# Mutational analysis of a minibinder against TsaE

TsaE, here from Gammaproteobacteria, is a protein involved in the biosynthesis of the tRNA modification threonylcarbamoyladenosine. The site studied comprised its C-terminal strand and the neighbouring N-terminal helix.

Target sequence: MALGGALAGQFADGGIVYLSGDLGVGKTTLVRGLLRALGYEGRVKSPSYGLIESYVIDGRDIHHLDLYRLGHGEEIAYLGLEDLLTEGSLLLVEWPERGEGWLPGPDWHIHIDDREGGGRTIRVKR

Starting sequence of the 86-residue binder: MSKKERKKLSKEDVELLLYYLEALRNSPDPNADVRAYFEIAGLDIELRRTPDGEWSITIYPDDPDDPNHPKLIEQVFEVFLKFLRQ

The binder's third strand paired with the target's, with W55, I57 and I59 forming backbone hydrogen bonds to target V124, I122 and R120, respectively. Its second helix lay against both the target helix and strand.

All structures and effects described here came from computation, and none was measured experimentally. Each trial was compared with the template, the best design up to that point, which was initially the starting design.

## 1. E54Y, L81I and R85K

Binder E54 formed a salt bridge with target R123, while L81 touched target A6 and Q10, and R85 lay against target W108. With all three mutated, the design ranked about the same and was set aside. Y54 hydrogen-bonded to target H111, I81 met target L7 and Q10, and K85 bonded to the backbone of that glutamine. These gains may have offset the loss of salt bridges from binder E54 and D52.

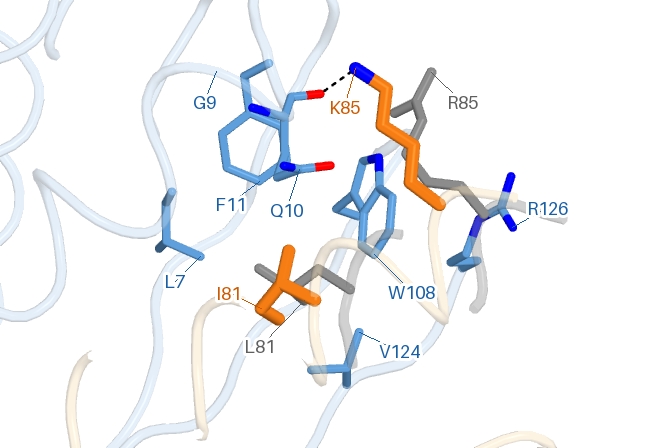
R85K and L81I near target L7, Q10 and W108, with old side chains in gray, new ones in orange and target residues in blue. Dashes in these pictures mark polar contacts in a single prediction; the text goes by what most predictions agree on, which may be fewer bonds.

## 2. T58Q, Y60W and E78Q

Binder T58 hydrogen-bonded to target T121, Y60 rested on target R115 and G119, and E78 only grazed the target helix. The modelled interface deteriorated sharply. Q78 reached target A6, but Q58 lacked the hydrogen bond and W60 lost target G119. The short threonine may suit the paired strands better than glutamine, although its effect was not isolated.

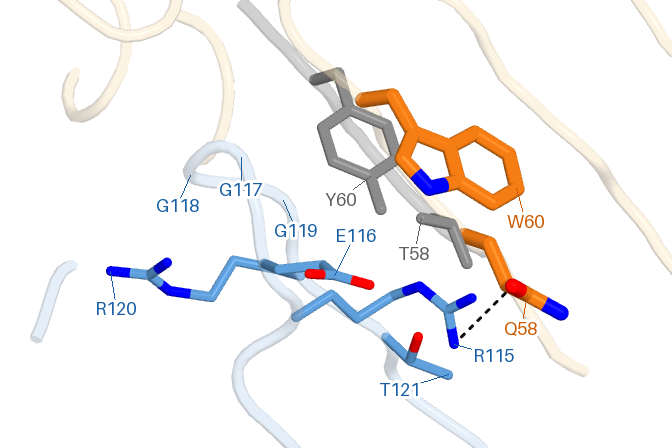
Y60W and T58Q beside target R115, G119 and T121.

## 3. I73R

Arginine replaced a binder helix isoleucine that touched target A2. The ranking was essentially unchanged. R73 lay against target R120 instead, where any benefit from packing may have been cancelled by repulsion between the positive charges.

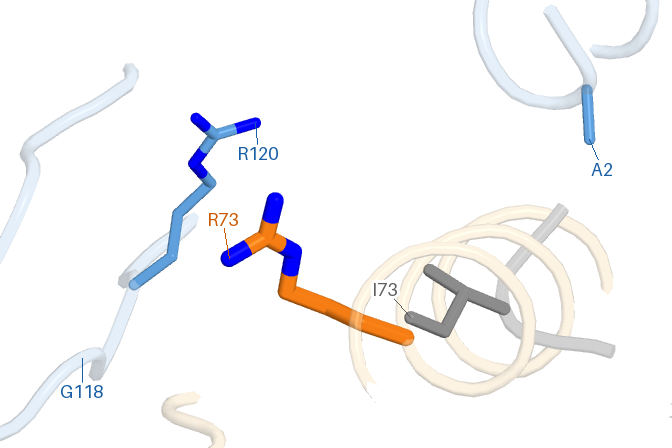
I73R with target A2, G118 and R120.

## 4. K82Q

K82, on the binder helix, made only glancing contact with target Q10. Removing its charge left the design level with the template. Q82 was equally peripheral, suggesting that the charge contributed little.

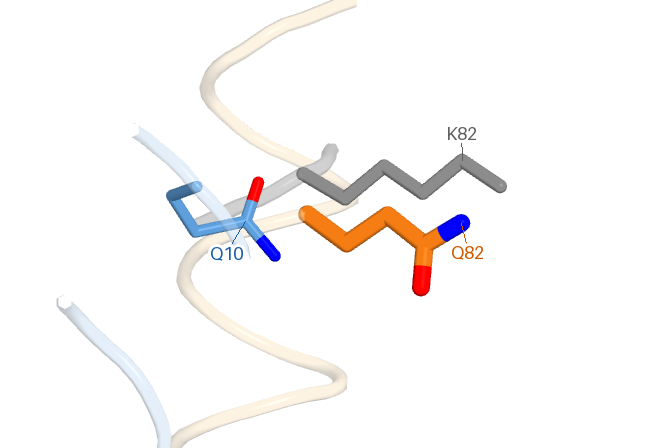
K82Q next to target Q10.

## 5. W55A

Binder W55 paired with target V124 through its backbone. The alanine variant ranked about the same. The hydrogen bonding persisted, which probably explains why so large a side chain could be removed.

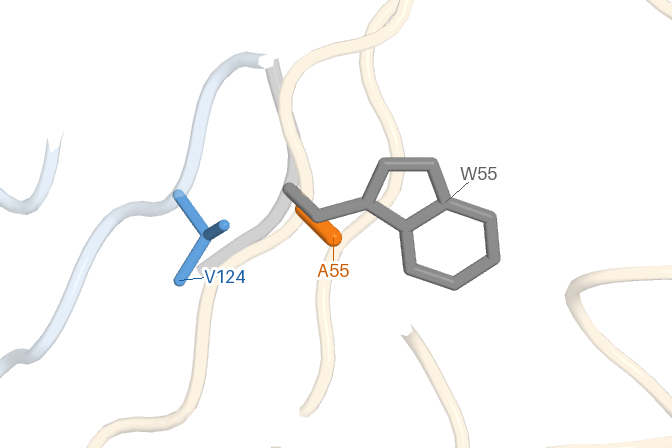
W55A opposite target V124.

## 6. R85W

Near the end of the binder helix, R85 leaned on target W108. Tryptophan made no appreciable difference to the rank. W85 reached a hydrophobic cluster of target L7, F11, L34 and W108, but the binder shifted and gave up contacts with target A2, L3 and G5. One patch of packing seems to have been exchanged for another.

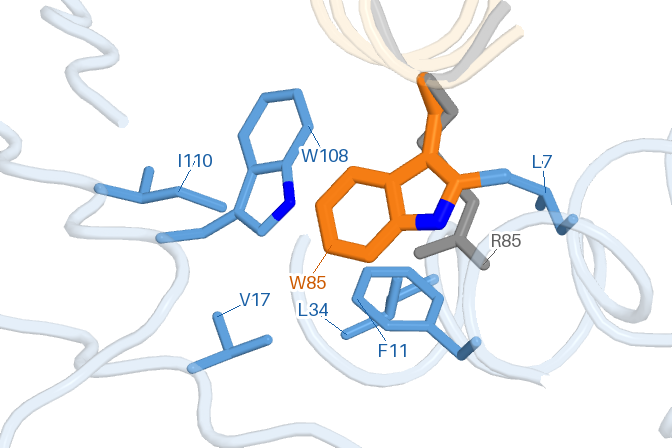
R85W among target L7, F11, L34 and W108, with the old binder superimposed on the new pose.

## 7. E74D, F80G and L84A

Along the binder helix, E74 touched target A2, G5 and A6, F80 met target V124, and L84 covered target W108 and V124. The triple mutant ranked lower. D74 gained a salt bridge to target R120, but G80 made no lasting contact and A84 lost target V124. Reduced hydrophobic packing and glycine's poor helix propensity are plausible causes, though the mutations were not separated.

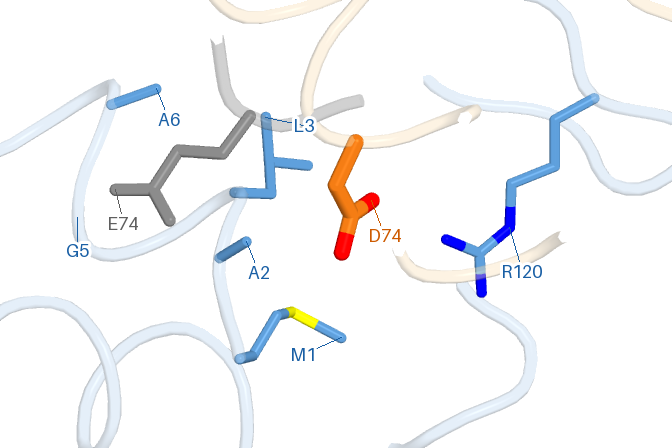
E74D near target A2, L3 and R120.

## 8. I59V, Y60L and F77I

On the binder strand, I59 paired with target R120 and Y60 touched target R115 and G119. On the helix, F77 contacted target L3 and I122. This design ranked higher and became the template.

V59 preserved the backbone pairing, L60 retained target R115, and I77 added target R120 to the contacts of its predecessor. Binder I57, P64 and I73 also gained contacts with target I122, G117 and R120, respectively. Smaller aliphatic side chains may have let the binder settle closer to the target strand, but the credit belongs to the set.

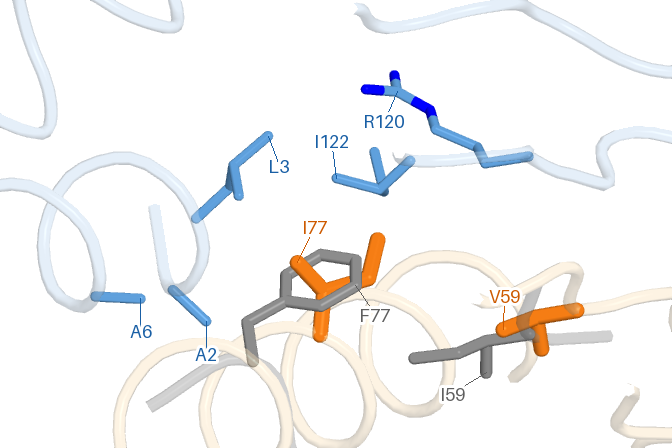
F77I and I59V with target L3, R120 and I122.

## 9. S56A, E78Q and L81Q

In the new template, binder S56, E78 and L81 touched target R123, A6 and Q10, respectively. The mutant ranked far lower. It could not be placed reliably on the target, so no contacts explain the result. Polar glutamine at position 81 may have weakened the helix's hydrophobic face.

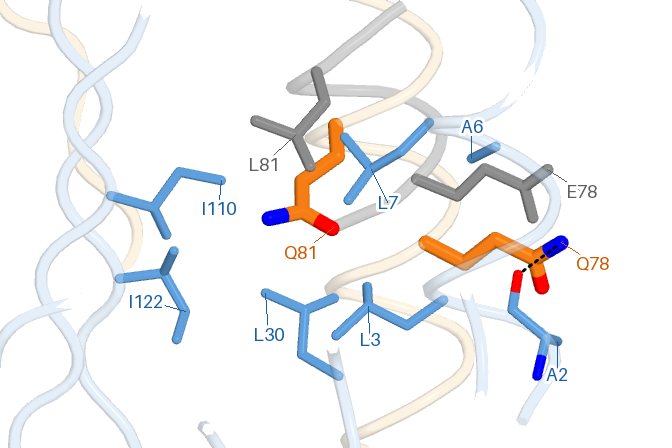
L81Q and E78Q with target L3, A6, L7 and I122.

## 10. K82Q

Binder K82 now rested against target Q10. Exchanging it for glutamine had no clear effect on the ranking, and the template was retained. Q82 only brushed the same residue, implying that this contact mattered little.

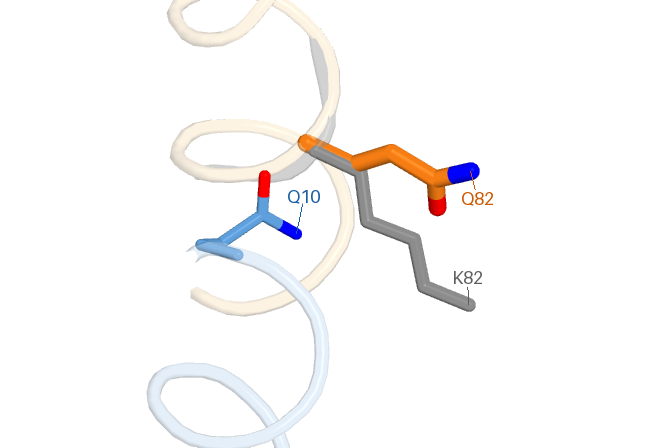
K82Q alongside target Q10.

## 11. R85A

In this template, binder R85 touched target Q10 and W108, hydrogen-bonded to the backbone of the former, and formed a salt bridge with target D13. With alanine the modelled interface improved, and the mutation was carried forward.

A85 kept only target W108. Contacts along the binder helix rearranged, with E78 moving from target A6 to A2, K82 meeting target A6, and I73 and E74 loosening their hold. The flexible arginine's polar interactions may have been worth less than the cost of ordering and desolvating it, whereas alanine is compact and favors a helix.

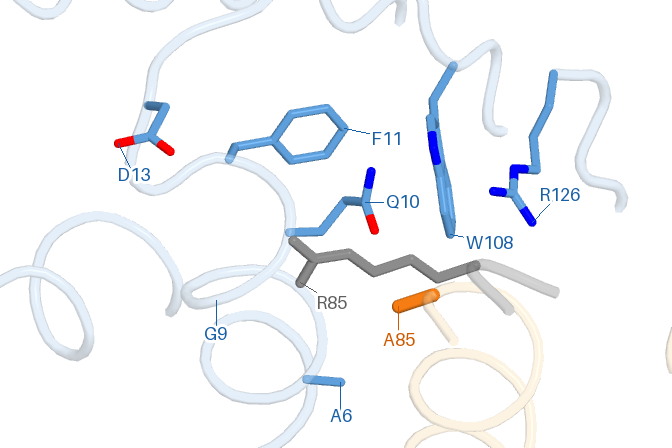
R85A near target Q10, D13 and W108.

## 12. H69F

Binder H69, early in the helix, lay against target G118. The phenylalanine variant ranked below the template. F69 had no persistent target contact, suggesting that the smaller, polar histidine ring better suited the exposed backbone of this glycine-rich segment.

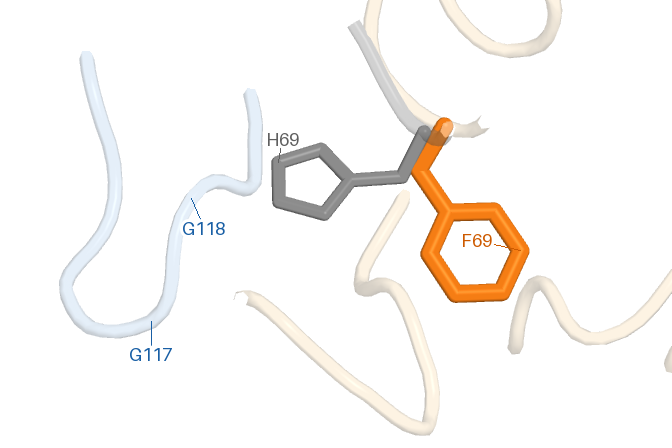
H69F beside target G117 and G118.

## 13. I73R

Binder I73 now only skirted target G118, G119 and R120. With arginine, the modelled interface deteriorated. R73 hydrogen-bonded to the backbone of target G118 but again approached target R120, while binder L84 lost target W108. The like charges were also close in trial 3, so repulsion alone cannot explain the difference, and the lost packing may have contributed.

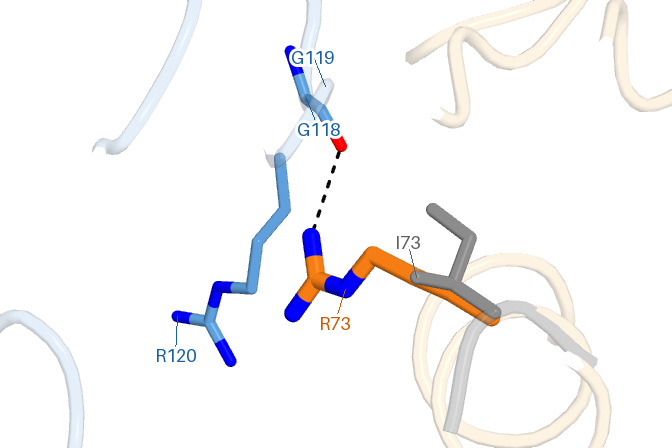
I73R with target G118, G119 and R120.

## 14. W55I, K82V and A85Y

Binder W55 paired with target V124, K82 touched target A6, and A85 met target W108. Together the mutations lowered the rank. I55 kept the pairing, V82 contacted target L3 and A37, and Y85 entered the cluster that tryptophan had reached in trial 6. Binder P61, I77 and E78 lost target G118, L3 and A2, respectively. An aromatic residue at position 85 may again have cost packing elsewhere, although it was not tested alone here.

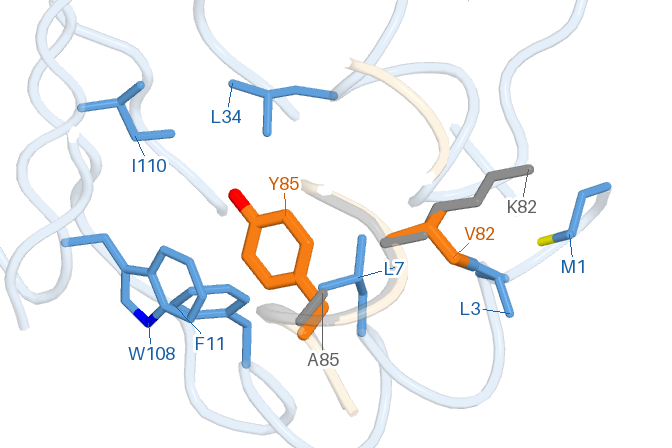
A85Y and K82V among target L3, L7, F11 and W108, with the old binder superimposed on the new pose.

## 15. I73K, E74R and L84A

Binder I73 and E74 sat at the fringe of the interface, near target G118–R120 and M1–L3, while L84 covered target W108 and V124. A large deterioration of the modelled interface followed. K73 bonded to the backbone of target G118, but R74 found no stable partner and A84 lost target W108. Added positive charge near target R120 and a smaller hydrophobic anchor could both have contributed.

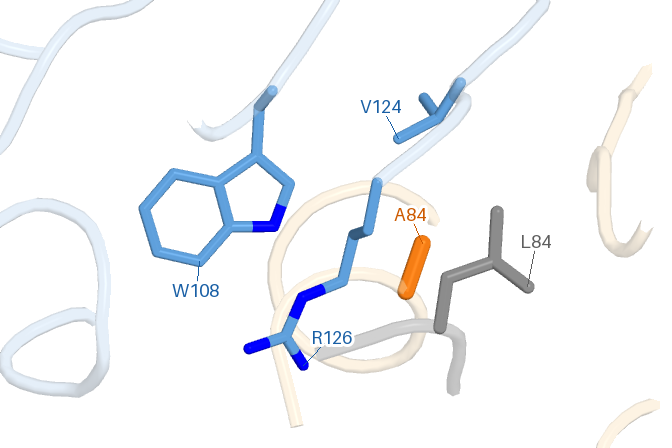
L84A near target W108, V124 and R126.

## 16. W55Y

Binder W55 still engaged target V124 through backbone hydrogen bonding. The tyrosine variant ranked lower and was not kept. Y55 made the same pairing, and alanine had been tolerated in the starting design, so neither contacts nor size readily account for this result.

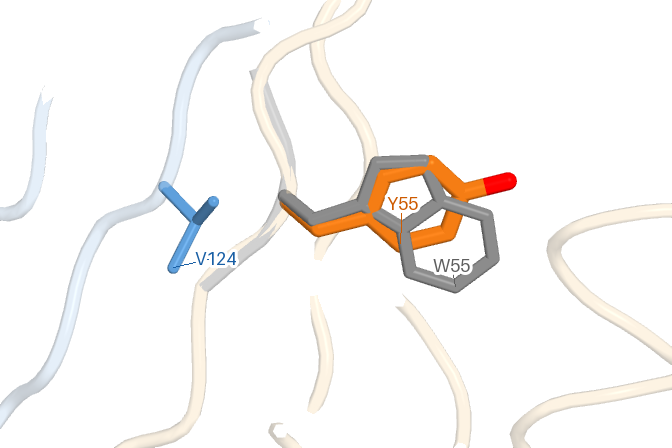
W55Y opposite target V124.

## The final design and the target's preferences

The best design came from trial 11 and carried I59V, Y60L, F77I and R85A. It ranked higher than the start, and its interface was predicted with confidence.

Final sequence: MSKKERKKLSKEDVELLLYYLEALRNSPDPNADVRAYFEIAGLDIELRRTPDGEWSITVLPDDPDDPNHPKLIEQVIEVFLKFLAQ

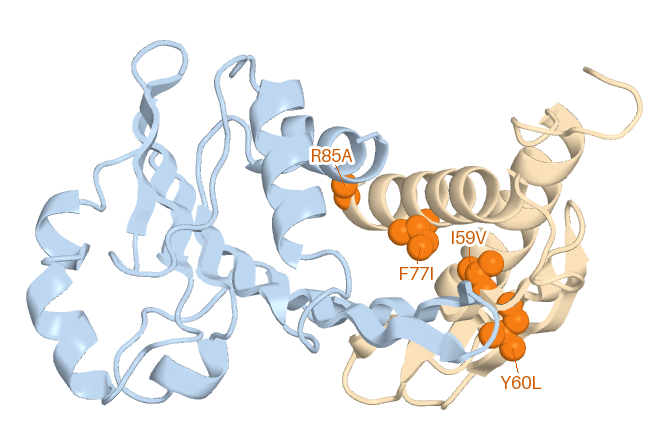
The final complex, with the target in pale blue, the binder in pale orange and the side chains changed from the start as orange spheres.

The predictions favored a binder strand whose positions 55, 57 and 59 paired through the backbone with target V124, I122 and R120. Alongside these, binder T58 hydrogen-bonded to target T121 and D52 formed a salt bridge with target K125. The aliphatic residues V59, L60 and I77 were preferred as a group. On the binder helix, the favored arrangement placed large hydrophobic residues at 80 and 84 over target I122, V124 and W108, histidine at 69 against target G118, and alanine at 85 beside target W108.

The predictions disfavored binder F69, Y55 and, in the final template, R73 near target R120. Combinations that shortened L84, or put glutamine at 78 together with glutamine at 58 or 81, also ranked lower. Aromatic residues at 85 reached more of the target, but neither design that carried one ranked higher.